The target was an HPr family phosphocarrier protein from Haloferacales, possibly one domain of a longer chain. The site lay across its helices and neighbouring loops and took in the edge of a strand. The binder was a nanobody (VHH).

Target sequence: MERVVTVVPEDGLHARPAAKFVETAGEYEARVTVEPVDESRPAVAADSMLAVTGLGIKGGNSVKLVADGDDAEAVLDALEAVLTETVDESQ

Starting nanobody sequence: QVQLVESGGGLVQAGGSLRLSCAASGITVSDFTMAWYRQDPGKQRALVARINRLGRIRYDDSVKGRFTISRDNAKNTVHLQMNSLKPEDTAVYYCNALDVFTGEDYWGQGTQVTVSS

Co-folded model of the target and the binder:
Amino acid sequence: MERVVTVVPEDGLHARPAAKFVETAGEYEARVTVEPVDESRPAVAADSMLAVTGLGIKGGNSVKLVADGDDAEAVLDALEAVLTETVDESQ
Amino acid sequence: QVQLVESGGGLVQAGGSLRLSCAASGITVSDFTMAWYRQDPGKQRALVARINRLGRIRYDDSVKGRFTISRDNAKNTVHLQMNSLKPEDTAVYYCNALDVFTGEDYWGQGTQVTVSS
């Protein structure tokens, strides 16, 4: 099951937003990978902080999420919510 | 001030077992997502196993059923029990601690595991 999401946080997938993404992926049983849509980097495990931050994803970039498992739809919904969440204090 | 010290690596024959330990100081392991990564020569570190603050565990598919991550809160230590070892498990193994509230993580220096055929 696949989903394309445009990353909303201005600083992208780094530090706290990346930690939230990785922890969310790890709470489900499905295997999830993330890759930039422009194919500049290969897909990586969504539950690895090192791999996720190494993608260099910034706000406004799009990523492809691929989930395989019984709870694939649920984890994709949760991860999309994380990636599209606006941080109030950054306003 | 945070230190993670791995131990328990070494040389073992295929089919054998090793138990890695990660002794933490400056943090409480139950407050962090703890993980083991491994690095093959010329490659990036890859996630092997993780245990989050609530005790939920994830394994890489290549080690599932053979490796077990565990946490000993009394000793402030995380372990990786590695059974049925294969030559392809040969790597430097690193302990990692992730602070999920800040996104900051910490690494140990690594311990070598070598599996001979």
């Amino acid at each position: 099951m696949e989903r394309v999401v445009t990353v909303v946080p201005e600083d992208g997938l780094h530090a706290r937003p990346a930690a939230k993404f990785v922890e969310t992926a790890g709470e489900y049983e499905a295997r999830v990978t993330v890759e930039p849509v422009d194919e500049s980097r290969p897909a990586v495990a969504a539950d690895s902080m090192l791999a996720v931050t190494g993608l260099g994803i910034k706000g406004g970039n799009s990523v492809k999420l691929v989930a395989d498992g019984d709870d694939a739809e649920a984890v994709l919904d949760a991860l999309e919510a994380v990636l599209t969440e606006t941080v109030d204090e950054s306003q | 001030q945070v230190q993670l010290v791995e131990s328990g690596g070494g040389l073992v024959q295929a089919g054998g077992s090793l138990r890695l330990s990660c002794a933490a100081s400056g943090i409480t392991v139950s407050d962090f997502t703890m993980a083991w990564y491994r690095q093959d020569p010329g490659k990036q570190r890859a996630l092997v196993a993780r245990i989050n603050r609530l005790g939920r565990i994830r394994y890489d598919d290549s080690v599932k059923g053979r490796f077990t991550i565990s946490r000993d809160n009394a000793k402030n230590t995380v372990h990786l029990q590695m059974n049925s070892l294969k030559p392809e498990d040969t790597a430097v193994y690193y302990c990692n601690a992730l602070d999920v509230f800040t996104g900051e993580d910490y690494w140990g220096q690594g311990t070598q595991v070598t599996v001979s055929s």

Every structure here, like every gain, loss or tie, was a computational estimate rather than a measurement. Residues were numbered sequentially along each chain, not by an antibody scheme. Each variant was made from, and compared with, the parent sequence, meaning the best design up to that point.

R56K changed a CDR2 arginine that lay against the target's Glu27 and hydrogen-bonded to its backbone. The substitution was predicted to stabilize the complex and entered the parent sequence. Lys56 stayed against Glu27 and traded the hydrogen bond for a salt bridge to target Glu29, which may have suited this acidic patch better.

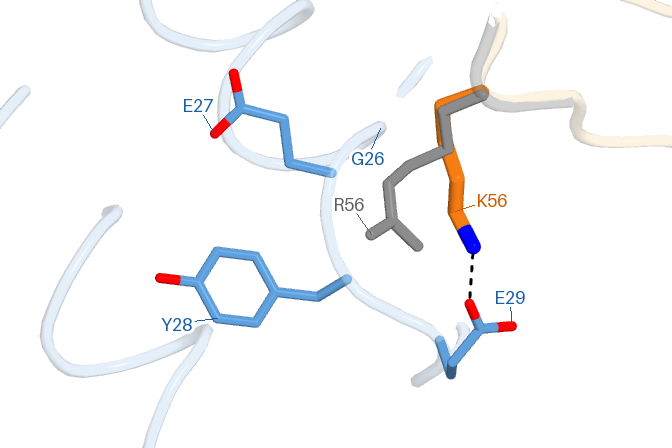
R56K beside target Gly26 to Glu29, with the old side chain in gray, the new one in orange and target residues in blue. Dashes in these pictures mark polar contacts in a single prediction; the text counts only contacts that most of the models share.

L98F replaced a CDR3 leucine resting on the target's Met49. This variant scored far below the parent sequence and was dropped. It could not be placed reliably on the target, so difficulty in seating the larger ring was only a guess at the cause.

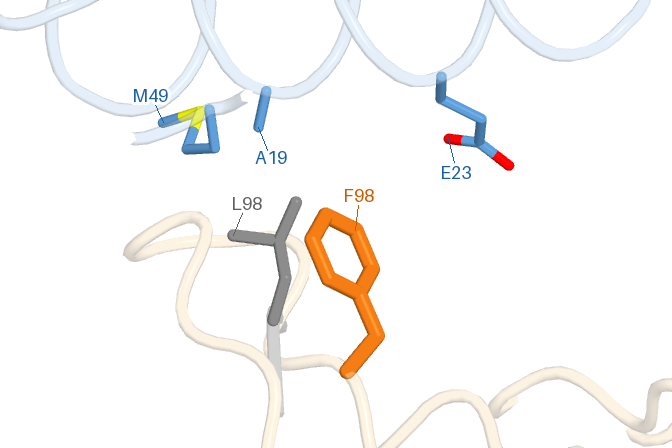
L98F with target Ala19, Glu23 and Met49.

D105M altered a CDR3 aspartate that had no consistent contact with the target. By the model, the variant was much more likely to bind, and it became the parent sequence. Met105 settled against target Met49 and Leu50, probably covering a hydrophobic surface to which a carboxylate had offered little.

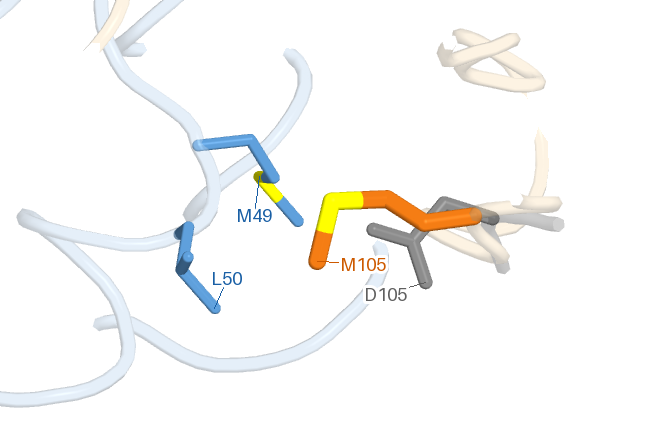
D105M with target Met49 and Leu50.

R50I+N52R+L98F+M105L spanned two loops. In CDR2, Arg50 had formed a salt bridge with target Glu23 and held Asp47 through packing and a backbone hydrogen bond, while Asn52 had grazed Glu23 and Glu27. In CDR3, Leu98 and Met105 had covered target Met49, the latter also Leu50. The combination was computed to be strongly unfavorable and was discarded. Arg52 took over the bridge to Glu23, and Phe98 and Leu105 both found hydrophobic partners, but Ile50 hardly reached Asp47. The binder's Thr33 and Leu47 also let go of Glu23 and Asp47, respectively. These losses may have outweighed the gains, though no single substitution could be blamed.

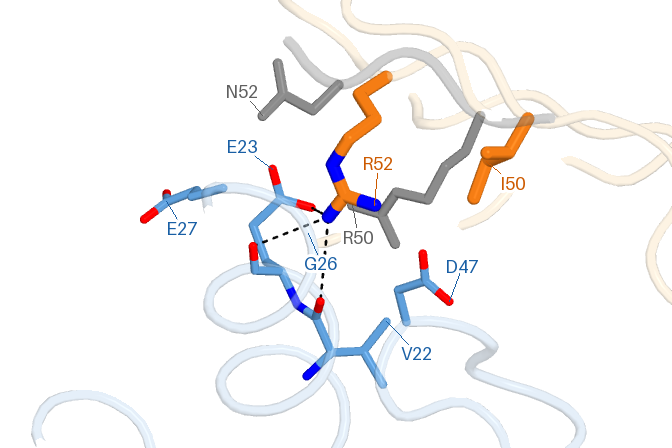
N52R+R50I with target Val22, Glu23, Gly26, Glu27 and Asp47.

T102V changed a CDR3 threonine that only brushed the target's Ala15 and Arg16. The variant scored level with the parent sequence and was not adopted. Valine made the same faint contacts, suggesting that the hydroxyl mattered little.

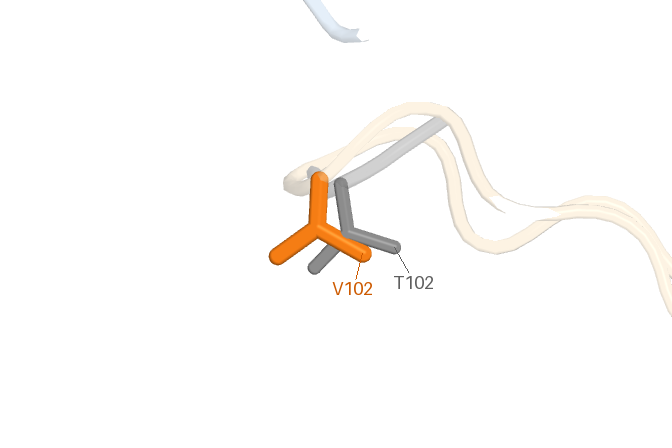
T102V, with no target residue near enough to be drawn.

T33I replaced a CDR1 threonine that sat against the target's Glu23 and hydrogen-bonded to it. The substitution was predicted to destabilize the complex and was set aside. Ile33 kept the packing without the hydrogen bond, and the salt bridge to Glu23 passed from the binder's Arg50 to its Arg53. That reshuffled polar network was apparently less suitable in this background.

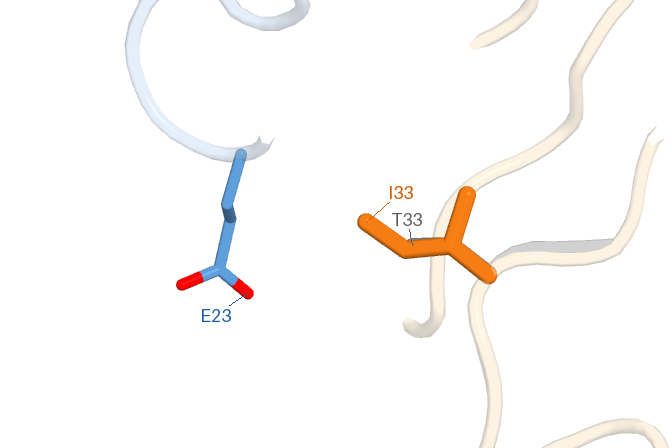
T33I with target Glu23.

K56Y+V100P+F101I+M105N altered the lysine paired with target Glu29, a valine lying on Glu23, a phenylalanine skimming Arg16, and the methionine over Met49 and Leu50. The model made this variant far less likely to bind, and it was rejected. No dependable binding arrangement emerged. A polar residue over the hydrophobic patch and a proline constraining CDR3 were both plausible contributors.

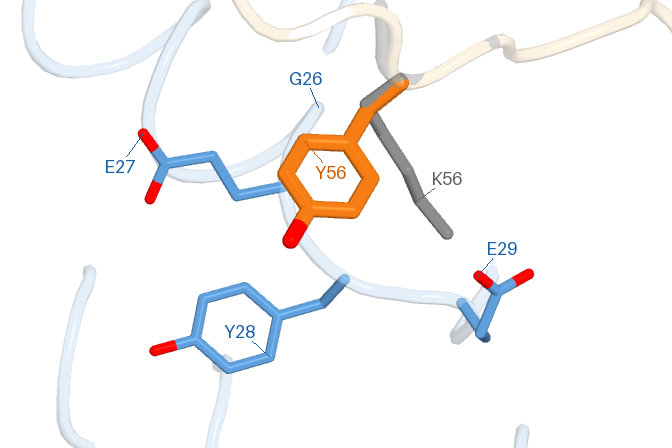
K56Y, with the variant overlaid on the parent's pose, beside target Gly26 to Glu29.

In R50V+Y59F+V100I+G103L, the binder's Arg50 had linked target Glu23 and Asp47, and its Tyr59 had made a backbone hydrogen bond with target Arg31. In CDR3, Val100 had rested on Glu23, and Gly103 had lightly met target Ala15, Ala19 and Met49. The variant fell far below the parent sequence and was not kept. Its placement was uncertain, but it may have suffered from losing the arginine's charge, from crowding in CDR3, or both.

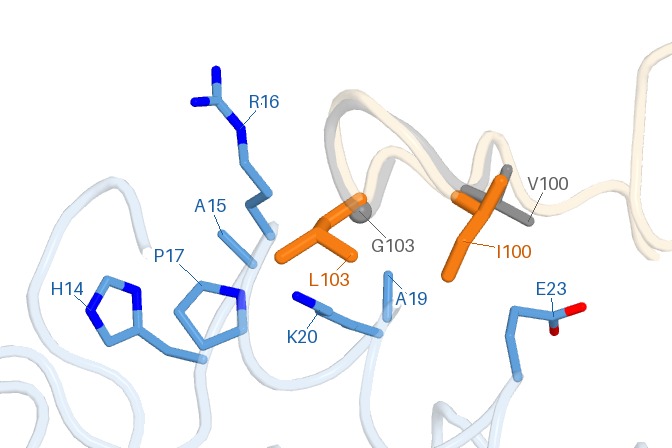
G103L+V100I overlaid on the parent's pose, near target residues including Ala15, Arg16, Ala19 and Glu23.

D99K reversed the charge of a CDR3 residue in marginal contact with target Ala19. A large destabilization was predicted, so aspartate stayed. Lys99 found no lasting partner, and the binder's Arg50 lost its hydrogen bond to the backbone of target Asp47. These small shifts did not explain so large an effect.

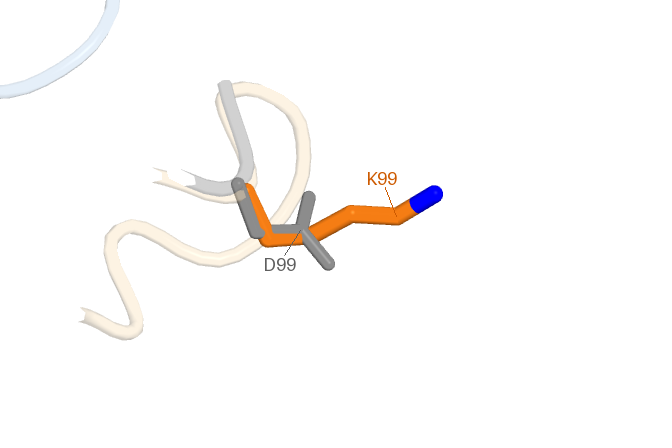
D99K, with no target residue close enough to show.

R53K exchanged a CDR2 arginine that had no persistent target contact. The substitution was computed to be neutral and was not carried forward. Lysine likewise made no regular contact, and it preserved the charge.

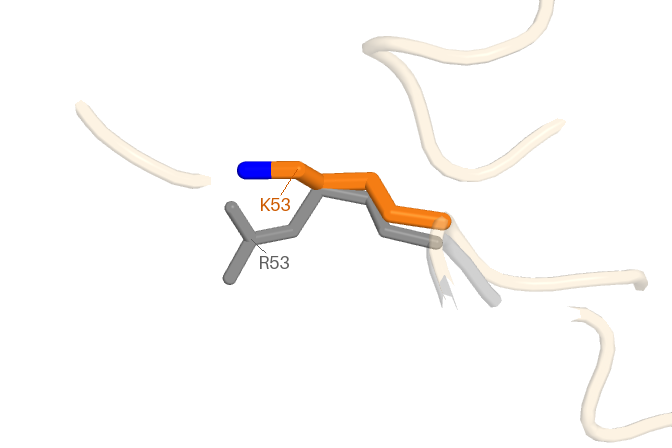
R53K, with no target residue within drawing range.

K56N replaced the binder lysine that lay on target Glu27 and paired with Glu29. It was computed to be highly unfavorable, and lysine remained. Asn56 merely grazed target Gly26, while framework Tyr37 lost its hydrogen bond to target Ser48. The short, neutral amide presumably supplied neither the packing nor the charge.

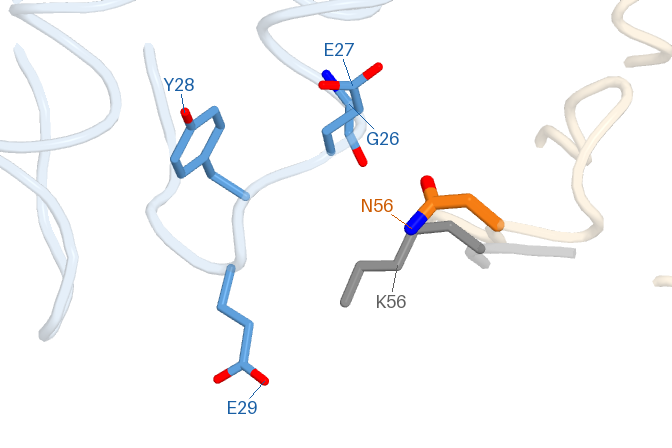
K56N with target Gly26 to Glu29.

K56H put an imidazole in place of the same lysine at target Glu27 and Glu29. This variant scored below the parent sequence and was dropped. His56 only skimmed target Gly26 and Glu27, probably because it was too short to pack well and largely uncharged.

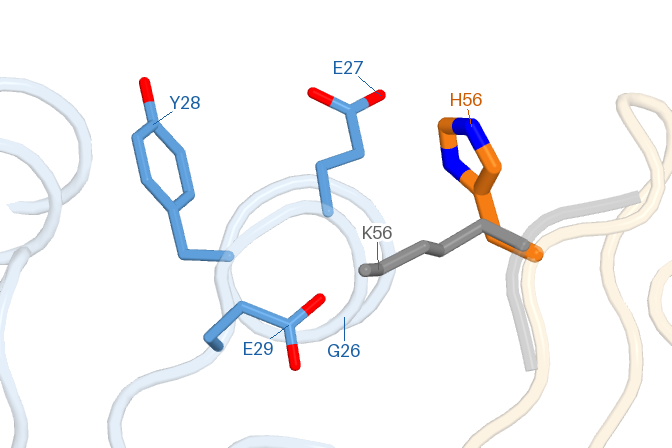
K56H with target Gly26 to Glu29.

M105I changed the CDR3 methionine covering target Met49 and Leu50. Binding became less likely, by the model, so methionine was retained. Ile105 scarcely reached Met49 and no longer met Leu50, suggesting that the position needed reach as well as hydrophobicity.

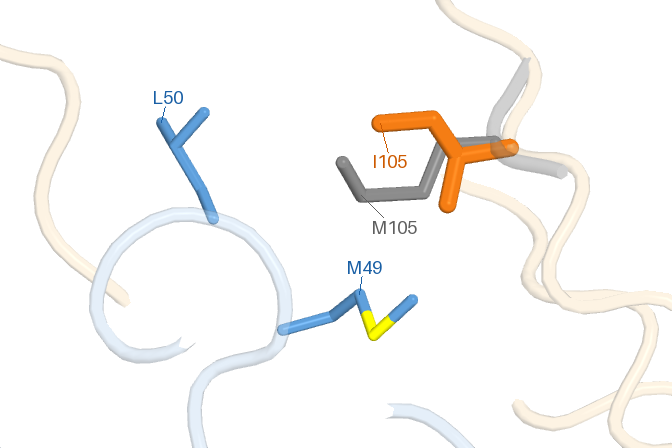
M105I with target Met49 and Leu50.

R50K+L98N+F101L+G103Y replaced the arginine between target Glu23 and Asp47, the leucine on Met49, the phenylalanine near Arg16, and the glycine near Ala15, Ala19 and Met49. Together they were predicted to destabilize the complex greatly, and none was kept. With no trustworthy structure, their effects could not be separated, although lost hydrophobic packing and added bulk in CDR3 were candidates.

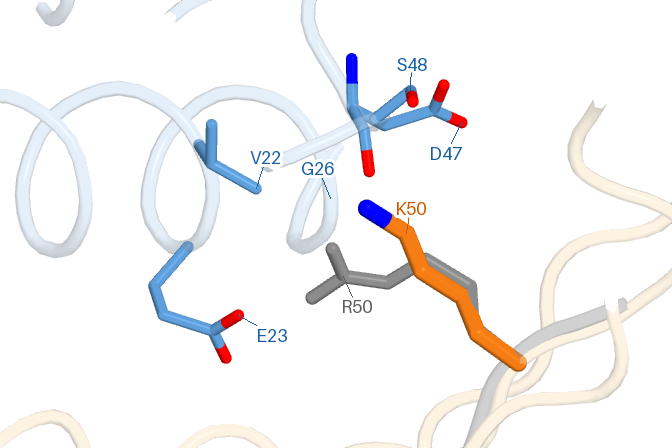
R50K overlaid on the parent's pose, with target Val22, Glu23, Gly26, Asp47 and Ser48.

T33I+L54K+R58G+T102V involved all three CDRs. The binder's Thr33 had hydrogen-bonded to target Glu23, its Leu54 had lacked a regular partner, and its Thr102 had brushed Ala15 and Arg16. Its Arg58 had lain on target Gly26, formed a salt bridge with Asp47 and bonded to the backbones of Tyr28 and Ala30, but close to the like charge of target Arg31. The variant scored above the parent sequence and replaced it. Gly58 made no stable contact, Ile33 rested on Glu23, and Lys54 and Val102 touched the target only lightly. The binder's Arg50 gave up its bridge to Glu23 for one to Asp47 and moved its backbone hydrogen bond to Gly26. Relief of repulsion, with Arg50 assuming part of Arg58's role, may have explained the gain. No substitution could be credited alone, though neither T33I nor T102V had helped singly.

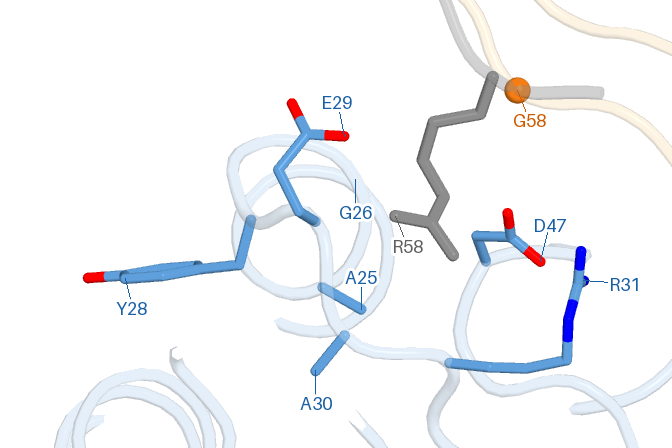
R58G with target residues including Gly26, Tyr28, Ala30, Arg31 and Asp47.

R50P changed the CDR2 arginine now engaging target Gly26 and Asp47. The model rated the variant much less likely to bind, and arginine stayed. No credible complex was obtained. Proline could offer none of the arginine's polar bonds and may also have distorted the binder's backbone.

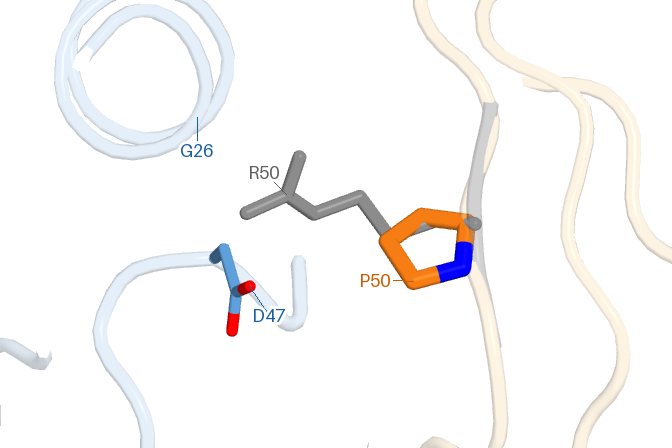
R50P overlaid on the parent's pose, with target Gly26 and Asp47.

G103R replaced the CDR3 glycine lying just within reach of target Ala15, Arg16, Ala19 and Met49. It was computed to be very unfavorable and was rejected. The binding geometry was unresolved, as in the other variants that enlarged this residue. Limited room or a need for glycine's flexibility could have accounted for that pattern.

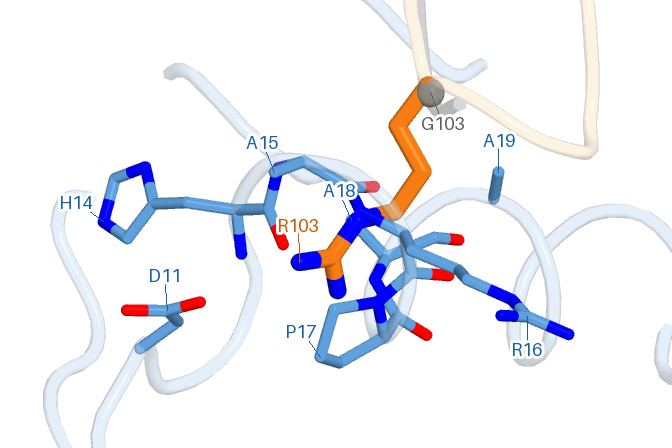
G103R overlaid on the parent's pose, with target Asp11 and His14 to Ala19.

K56Y, this time alone, exchanged a lysine that lay against target Glu27 and Tyr28 and paired with Glu29. Predicted stability was essentially unchanged, and the parent sequence stood. Tyr56 lost the salt bridge but, unlike asparagine and histidine, still packed against Glu27. The binder's Lys54 also gained a bridge to Glu27, which may have compensated.

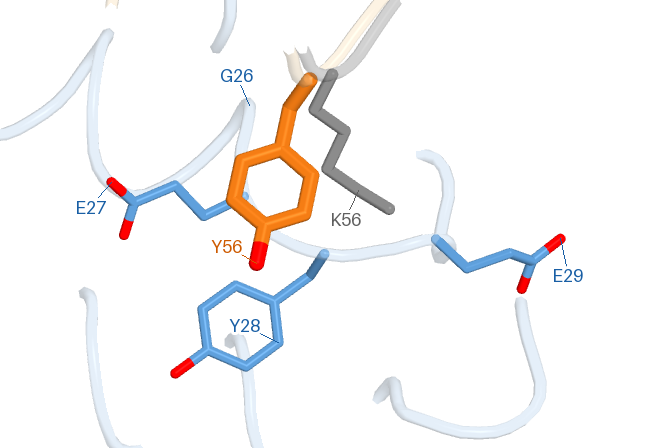
K56Y with target Gly26 to Glu29.

The best design overall carried T33I+L54K+R56K+R58G+T102V+D105M. It scored far above the starting nanobody, and its interface was predicted with confidence.

Final sequence: QVQLVESGGGLVQAGGSLRLSCAASGITVSDFIMAWYRQDPGKQRALVARINRKGKIGYDDSVKGRFTISRDNAKNTVHLQMNSLKPEDTAVYYCNALDVFVGEMYWGQGTQVTVSS

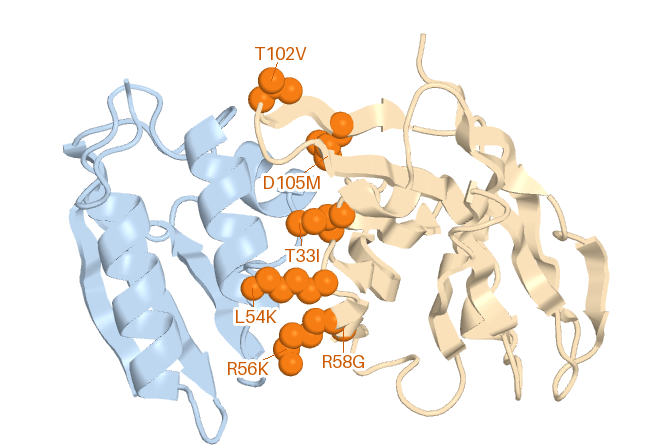
The whole final complex, with the target in pale blue, the binder in pale orange and side chains that differ from the start as orange spheres.

Taken together, the predictions favored hydrophobic cover for the target's Met49 and Leu50. This came from leucine at binder position 98 and a long, flexible methionine at 105, supported by framework Tyr37, Arg45 and Trp107, which were never varied. They also favored basic side chains facing the target's acids: binder Arg50 at Asp47, Lys56 at Glu29 and, in the final complex, Arg53 at Glu23, against which Ile33 and Val100 packed. Position 56 appeared to need enough length to lie on target Glu27, with tyrosine an even trade in the final background. The target's Arg31 paired with binder Asp61, and the nearby Arg58 was dispensable in combination with other substitutions. The predictions argued against asparagine or histidine at 56, phenylalanine at 98, lysine at 99, and aspartate or isoleucine at 105, and they disfavored every variant that replaced the binder's Arg50 or Gly103.